Variants of a nanobody against ribosomal RNA large subunit methyltransferase E

The target was bacterial ribosomal RNA large subunit methyltransferase E: MHQDNWSLKAKKMGYRSRAVFKLEEILLKLHKNQINKVLDLGSAPGGWSQFIINKYPHSKIIAVDILHMEPIDGVQFIKKNIEDIDSIQLINSQKGKFDLVISDIAPNLTGISAVDNENIYELNKITINLANIYLSEVNSAVVIKTFQNNNFKSLKKEMELFFKIVQTYKPAASKNKSAETYLYGAR

The starting nanobody, numbered sequentially along its chain, was: ELQLVESGGGLVQAGGSLTVSCAASGFTFSRYVMGWSRQAPGKERELVAAINRRGTPGYADTVKGRFTISRDNAKNTLYLQMNSLKPEDTAMYYCAASENWYALDNSDASAYWGQGTQVTVSG

Predicted starting complex, target first:
Amino acid sequence: MHQDNWSLKAKKMGYRSRAVFKLEEILLKLHKNQINKVLDLGSAPGGWSQFIINKYPHSKIIAVDILHMEPIDGVQFIKKNIEDIDSIQLINSQKGKFDLVISDIAPNLTGISAVDNENIYELNKITINLANIYLSEVNSAVVIKTFQNNNFKSLKKEMELFFKIVQTYKPAASKNKSAETYLYGAR
Amino acid sequence: ELQLVESGGGLVQAGGSLTVSCAASGFTFSRYVMGWSRQAPGKERELVAAINRRGTPGYADTVKGRFTISRDNAKNTLYLQMNSLKPEDTAMYYCAASENWYALDNSDASAYWGQGTQVTVSG
């Protein structure tokens, strides 16, 4: 038996990675009943978008990444840096109209903690700001991957500037030793 | 078109100092994470220093305290000041840039590399 049972389960169910089970767990705990319009930031290889279109087939999903991702039926993918998202008319015209923003960006860490921790923090702040701009004023949520490091408390406080409910989640599908964690923000 | 041109390499005696630099063009320099990698003969390339867009530096343990990375966003230039050089620091030094937060130390298509500048430490 291979050590990564979550990856095997994902493959058996036709998903691209075990990351899908992390999102499934988070959404269940947050009681998000309706998912209609989704912006997936840093979407490649597409596991989260794939999960959402399978579970909520009427949803409209726009996925953005600088990396290539294989097409997913029902998902509109745009190859672009998320910092340039305002230049994408399809997305820029829909400020305040999304009910879910998701970001499972998996940084390829340099191995140099001081640089990596600051890069993650800057990316997470950009993502929180984009979520604030594109999410509806009511009944909307953001889920972001981050890491337990020296910036985590500051990041959580920044999310609290825009969202009434802010919660931390460590999914069961995450490896036990991973500093990886997730922040959920709702309004 | 993105270009990275390293310079300032040369021969230096052990205990000496040397600064290498990397001139960047063809992209918005201030949006990139920058770094220095090195490759000694018969060894794999290793990232020795990196600096984020806001100027926060970091170093591999093998060079910490001896090397200083810095960037000048106005001049689109990356620097590596190397002090207390050892023969083990002998390598080809490569400038690296990534807009993708994920990949400074590999051959991923999202990372860009210069041609390198040779640093040789004798004695």
């Amino acid at each position: 038996m291979h050590q990564d049972n979550w990856s095997l389960k994902a493959k058996k169910m036709g998903y691209r990675s075990r990351a899908v089970f992390k999102l499934e767990e988070i959404l269940l705990k947050l009681h998000k009943n309706q998912i209609n319009k989704v912006l997936d930031l840093g979407s490649a290889p597409g596991g989260w978008s794939q999960f959402i279109i399978n579970k909520y087939p009427h949803s409209k999903i726009i996925a953005v990444d600088i990396l290539h991702m294989e097409p997913i039926d029902g998902v509109q993918f745009i190859k672009k840096n998320i910092e340039d998202i305002d230049s994408i008319q399809l997305i820029n015209s829909q400020k305040g109209k999304f009910d879910l923003v998701i970001s499972d960006i998996a940084p390829n860490l340099t191995g140099i903690s001081a640089v990596d921790n600051e890069n993650i923090y800057e990316l997470n702040k950009i993502t929180i700001n984009l979520a604030n701009i594109y999410l509806s004023e009511v009944n909307s949520a953001v889920v972001i991957k981050t890491f337990q490091n020296n910036n985590f408390k500051s990041l959580k406080k920044e999310m609290e500037l825009f969202f009434k409910i802010v919660q931390t989640y460590k999914p069961a599908a995450s490896k036990n030793k991973s500093a990886e964690t997730y922040l959920y923000g709702a309004r | 078109e993105l270009q990275l041109v390293e310079s300032g390499g040369g021969l230096v005696q052990a205990g000496g100092s040397l600064t290498v630099s990397c001139a960047a063009s063809g992209f918005t320099f201030s949006r990139y994470v920058m770094g220095w990698s090195r490759q000694a003969p018969g060894k794999e390339r290793e990232l020795v220093a990196a600096i984020n867009r806001r100027g926060t530096p970091g170093y591999a343990d093998t060079v910490k305290g001896r090397f200083t990375i810095s960037r000048d966003n106005a001049k689109n230039t990356l620097y590596l000041q190397m002090n207390s050089l050892k023969p083990e620091d002998t390598a080809m030094y490569y400038c690296a840039a990534s807009e993708n937060w994920y990949a400074l130390d590999n051959s991923d298509a999202s990372a860009y590399w210069g041609q390198g500048t040779q640093v040789t430490v004798s004695g």

All structures and effects on binding were computed, not measured, and may be mistaken.

The Thr56His mutant, in CDR2, scored below its parent, the starting nanobody. Thr56 had rested against target Glu118. The mutant could not be placed reliably on the target, so a poor fit of the larger ring was only a possible explanation.

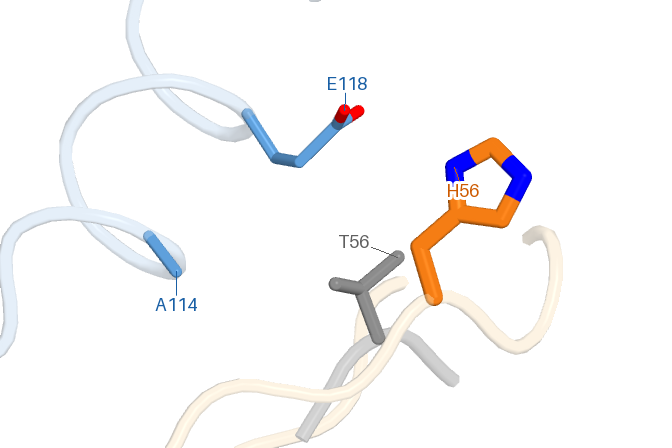
Thr56His near target Ala114 and Glu118, with the old side chain gray, the new one orange and target residues blue. Only one of the repeated predictions is pictured each time, with dashes for its possible hydrogen bonds; some don't hold up in repeat predictions, and the text doesn't count them.

Together, Asn52Thr in CDR2 and Ser98Thr in CDR3 were predicted to boost binding. Asn52 had only grazed target Val115, Glu118 and Asn119, whereas Thr52 packed against the first two and hydrogen-bonded to Glu118. Binder Thr56 also gained a hydrogen bond to that glutamate, and binder Trp101 reached target Pro107. Position 98 made no lasting contact in either form, so the methyl and hydroxyl of Thr52 seemed the likelier cause, although neither replacement was tested alone. This mutant became the parent.

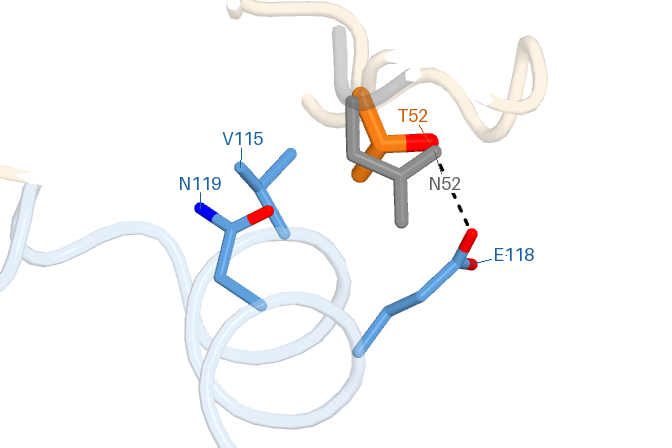
Asn52Thr beside target Val115, Glu118 and Asn119.

Glu99Asp in CDR3 left predicted affinity about the same and was not kept. The shorter acid lost a hydrogen bond to target Asn81, perhaps offset by a backbone bond to target Asn108. Binder Trp101 meanwhile traded packing against target Pro107 and Asn119 for a hydrogen bond to Glu83.

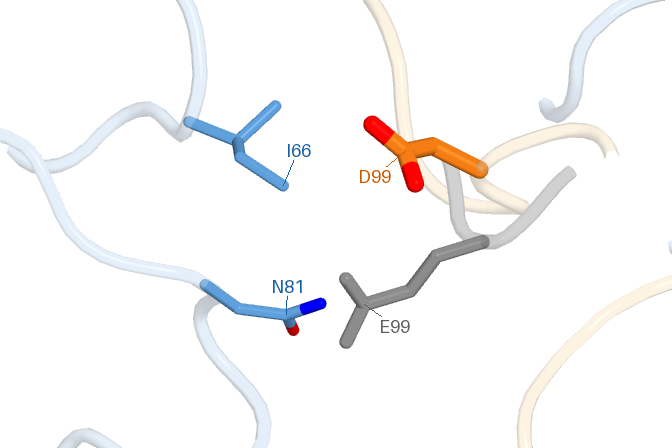
Glu99Asp with target Ile66 and Asn81.

The neighboring replacement, Asn100Arg, scored level with the parent, which was retained. Asn100 had lain against target Ile66, while arginine only brushed Ile66 and Leu67 and found no partner for its charge.

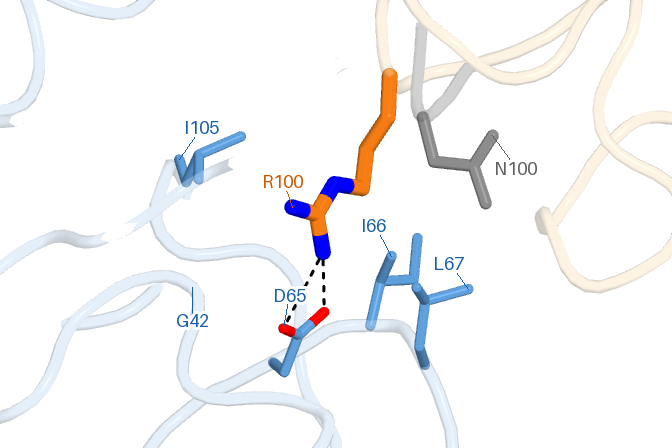
Asn100Arg near target Asp65, Ile66 and Leu67.

Predicted affinity was higher with Leu104Ser in CDR3. The leucine had made no stable contact, whereas serine lightly touched target Gly42, Ala44, Pro45, Asp104 and Lys145. The nanobody shifted, and its Arg54 no longer lay near the like charge of target Lys125. A small polar residue may have let the loop settle more favorably. The replacement was carried forward.

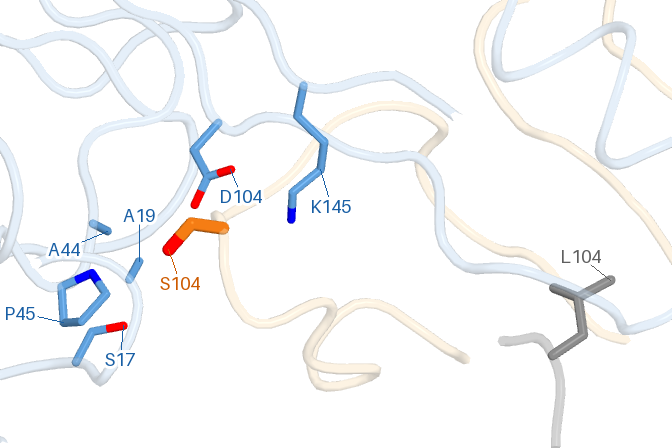
Leu104Ser near target Ala44, Pro45, Asp104 and Lys145, with the old binder overlaid on the new pose.

Arg53Tyr in CDR2 was expected to reduce affinity sharply. Arginine had formed salt bridges with target Glu83 and Glu122, but the neutral ring merely skimmed Asn119, Glu122 and Ile126. Binder Thr52 and Thr56 also lost their hydrogen bonds to target Glu118. This acidic surface appeared to favor a long, positively charged side chain.

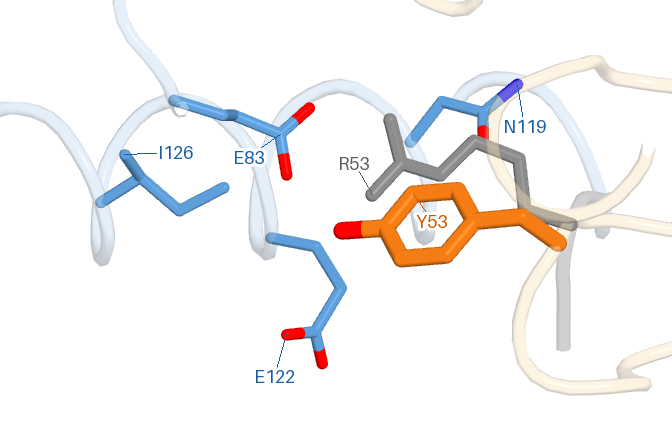
Arg53Tyr among target Glu83, Asn119, Glu122 and Ile126.

The CDR3 pair Tyr102Trp and Asn106Asp scored about the same as the parent and was set aside. Tyr102 had made a backbone hydrogen bond with target Ala106 and packed against Asn108, while both new residues touched the target only faintly. Binder Asp105 gained salt bridges with target Arg18 and Lys22 but approached the like charge of Glu180, so gains and losses may have cancelled.

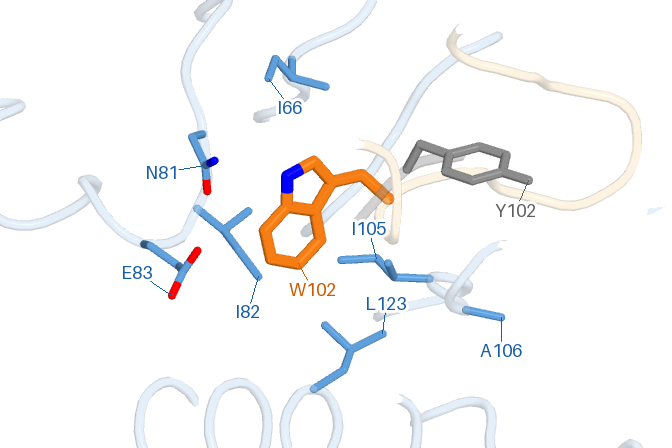
Tyr102Trp near target Ile66, Ile105 and Ala106.

Thr52Ile was predicted to diminish binding. Isoleucine kept the packing against target Val115 and Glu118 and extended it to Asn119, but had no hydroxyl to bond with Glu118. Binder Thr56 lost its bond to that residue too. Extra hydrophobic bulk seemed a poor substitute for threonine's compact, partly polar fit to this helix.

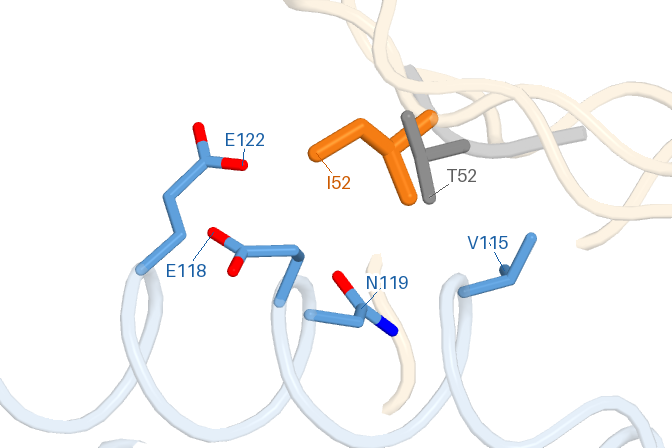
Thr52Ile beside target Val115, Glu118 and Asn119.

With Trp101Tyr in CDR3, predicted affinity was essentially unchanged, and the parent stayed. Tryptophan had lain against target Glu122 and Leu123. Tyrosine kept Leu123 and reached Ile105, while binder Ser104 gained a backbone hydrogen bond with target Asp104. A smaller aromatic ring apparently sufficed.

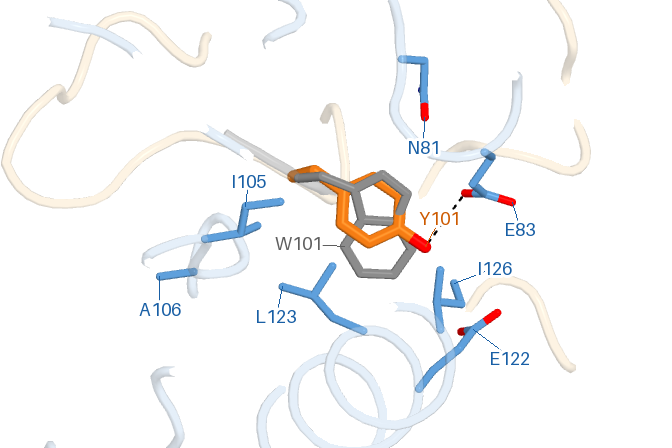
Trp101Tyr with target Ile105, Glu122 and Leu123.

Combining Val33Ser in CDR1 with Trp101Arg gave a mutant that scored neither above nor below the parent and was not adopted. Ser33 hydrogen-bonded to target Asn119, which valine had scarcely reached. Position 101 moved from target Glu122 and Leu123 to Leu67 and Asn108, and binder Arg53 lost its salt bridge with Glu122. One replacement could have masked the other.

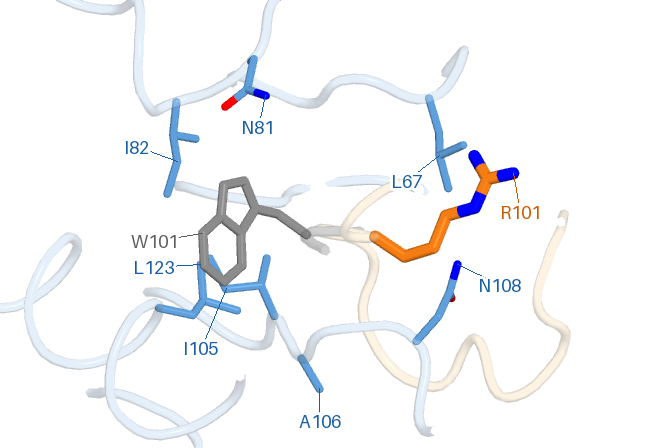
Trp101Arg near target Leu67, Asn108 and Leu123.

Ser110Phe in CDR3 was expected to enhance affinity. Serine had lacked a steady partner, whereas the phenyl ring packed against Thr110 in a target loop, as did binder Ala109. The added nonpolar contact probably outweighed the return of binder Arg54 to the vicinity of target Lys125. This mutant became the parent.

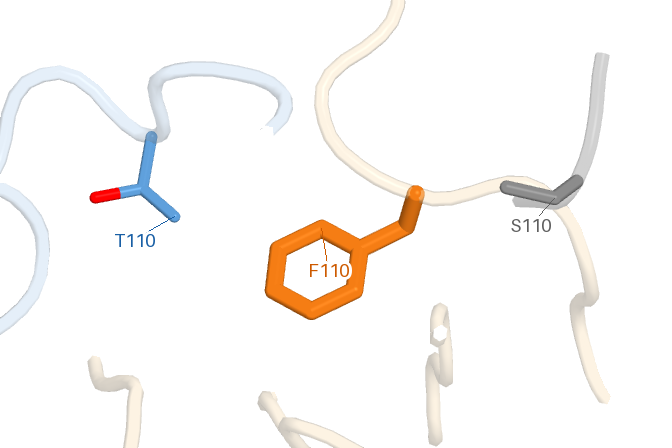
Ser110Phe and target Thr110, with the old binder overlaid on the new pose.

The CDR2 mutant carrying Gly58Ala and Tyr59Phe scored far below the parent. Both original residues had lightly touched target Ile112, and the glycine also Val115. No dependable model of the complex emerged, so the contacts could not show whether the added methyl, the missing hydroxyl or both were responsible.

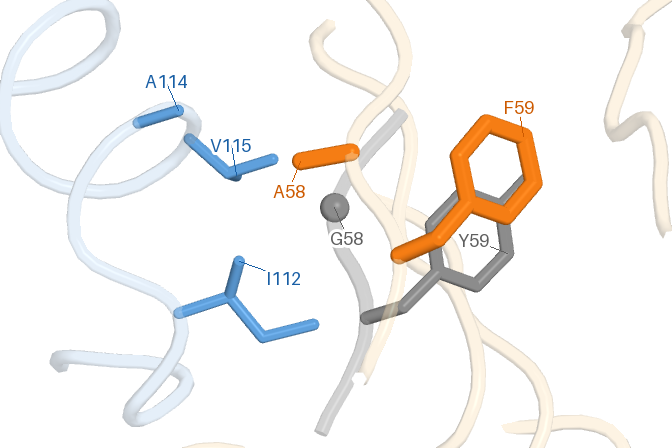
Gly58Ala and Tyr59Phe near target Ile112, Ala114 and Val115.

Asp105Phe in CDR3 made little difference to predicted affinity and was dropped. The aspartate had no persistent contact in this parent. The ring settled against target Pro45, a gain possibly balanced by loss of the hydrogen bond between binder Thr52 and target Glu118.

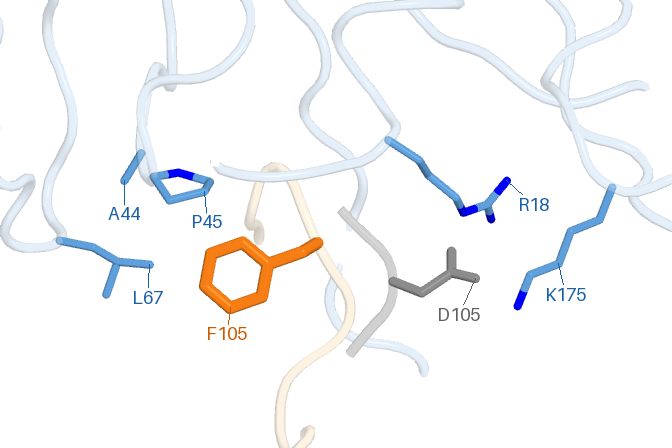
Asp105Phe with target Arg18, Ala44 and Pro45.

Predicted affinity was much lower with Ala50Tyr in CDR2. Alanine had sat against target Val115. Tyrosine kept that contact, reached target Thr110 and hydrogen-bonded to Asn119, but binder Ala109 and Phe110 lost their hold on Thr110. Despite its own new contacts, the large ring seemed to displace more valuable CDR3 packing.

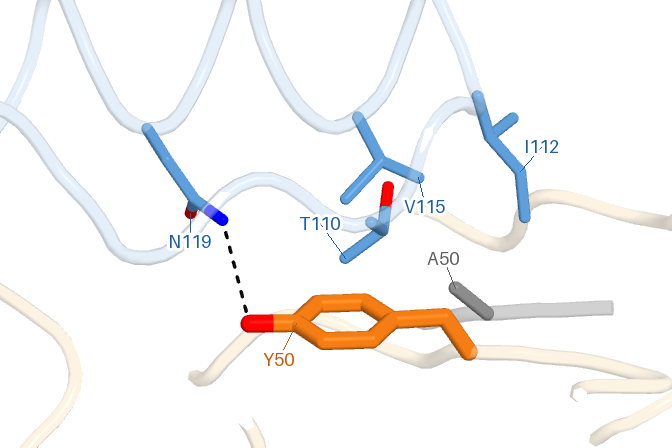
Ala50Tyr among target Thr110, Ile112, Val115 and Asn119.

Arg31Tyr in CDR1, made with Phe110His, was predicted to diminish binding greatly. Tyr31 exchanged a salt bridge with target Asp84 for a hydrogen bond and packing along Asn81, Glu83 and Asp84. The more polar His110 let go of target Thr110, and CDR2 lost its hydrogen bonds to target Glu118 and its salt bridge with Glu122. Either replacement, or both, could have caused the drop.

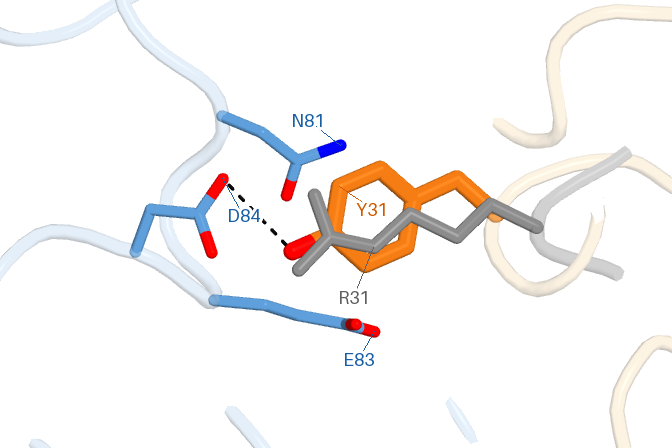
Arg31Tyr beside target Asn81, Glu83 and Asp84.

The Tyr102Leu mutant scored on a par with the parent and did not replace it. Both side chains rested against target Leu67, suggesting that this hydrophobic contact needed neither a ring nor a hydroxyl.

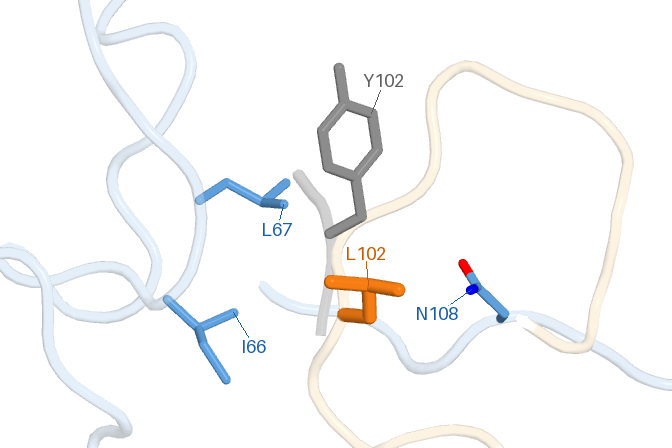
Tyr102Leu near target Ile66, Leu67 and Asn108, with the old binder overlaid on the new pose.

Arg54Gly in CDR2 with Tyr102Phe left predicted affinity much as it was, and neither was kept. Glycine removed the positive charge near target Lys125, while position 102 moved from target Leu67 into a hydrophobic cluster of Ile66, Ile82, Ile105 and Leu123. Any benefit may have been offset as binder Thr52 and Thr56 lost their bonds to target Glu118, and binder Arg53 its bridge to Glu122.

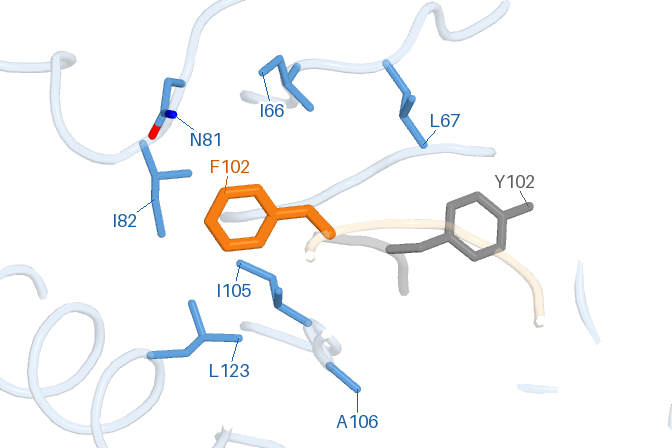
Tyr102Phe among target Ile66, Leu67, Ile82, Ile105 and Leu123.

The best design carried Asn52Thr, Ser98Thr, Leu104Ser and Ser110Phe. It scored far above the starting nanobody, and its interface was predicted with moderate confidence. Its sequence was: ELQLVESGGGLVQAGGSLTVSCAASGFTFSRYVMGWSRQAPGKERELVAAITRRGTPGYADTVKGRFTISRDNAKNTLYLQMNSLKPEDTAMYYCAATENWYASDNSDAFAYWGQGTQVTVSG

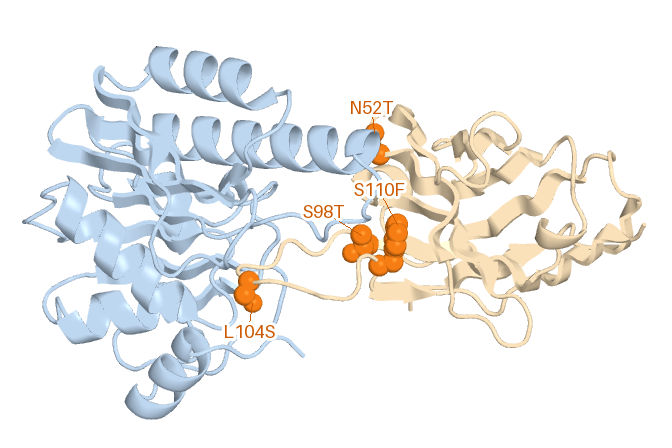
The final complex, with the target pale blue, the binder pale orange and side chains that differ from the start as orange spheres.

Overall, the predictions favored positive charge facing target Glu83, Asp84 and Glu122, supplied by binder Arg53 and, less certainly, Arg31. Along the target helix bearing Val115 and Glu118, they favored compact CDR2 residues, with alanine at 50 and threonine at 52 and 56, although some mutants lost the threonine hydrogen bonds at no net cost. In CDR3, they preferred a small polar residue at 104 and a nonpolar ring at 110 against target Thr110. Binder positions 101 and 102 tolerated several large side chains near target Leu123 and Leu67. The predictions argued against extra bulk at binder positions 50, 52 and 56, a neutral ring at 53, and the pairs Gly58Ala with Tyr59Phe and Arg31Tyr with Phe110His.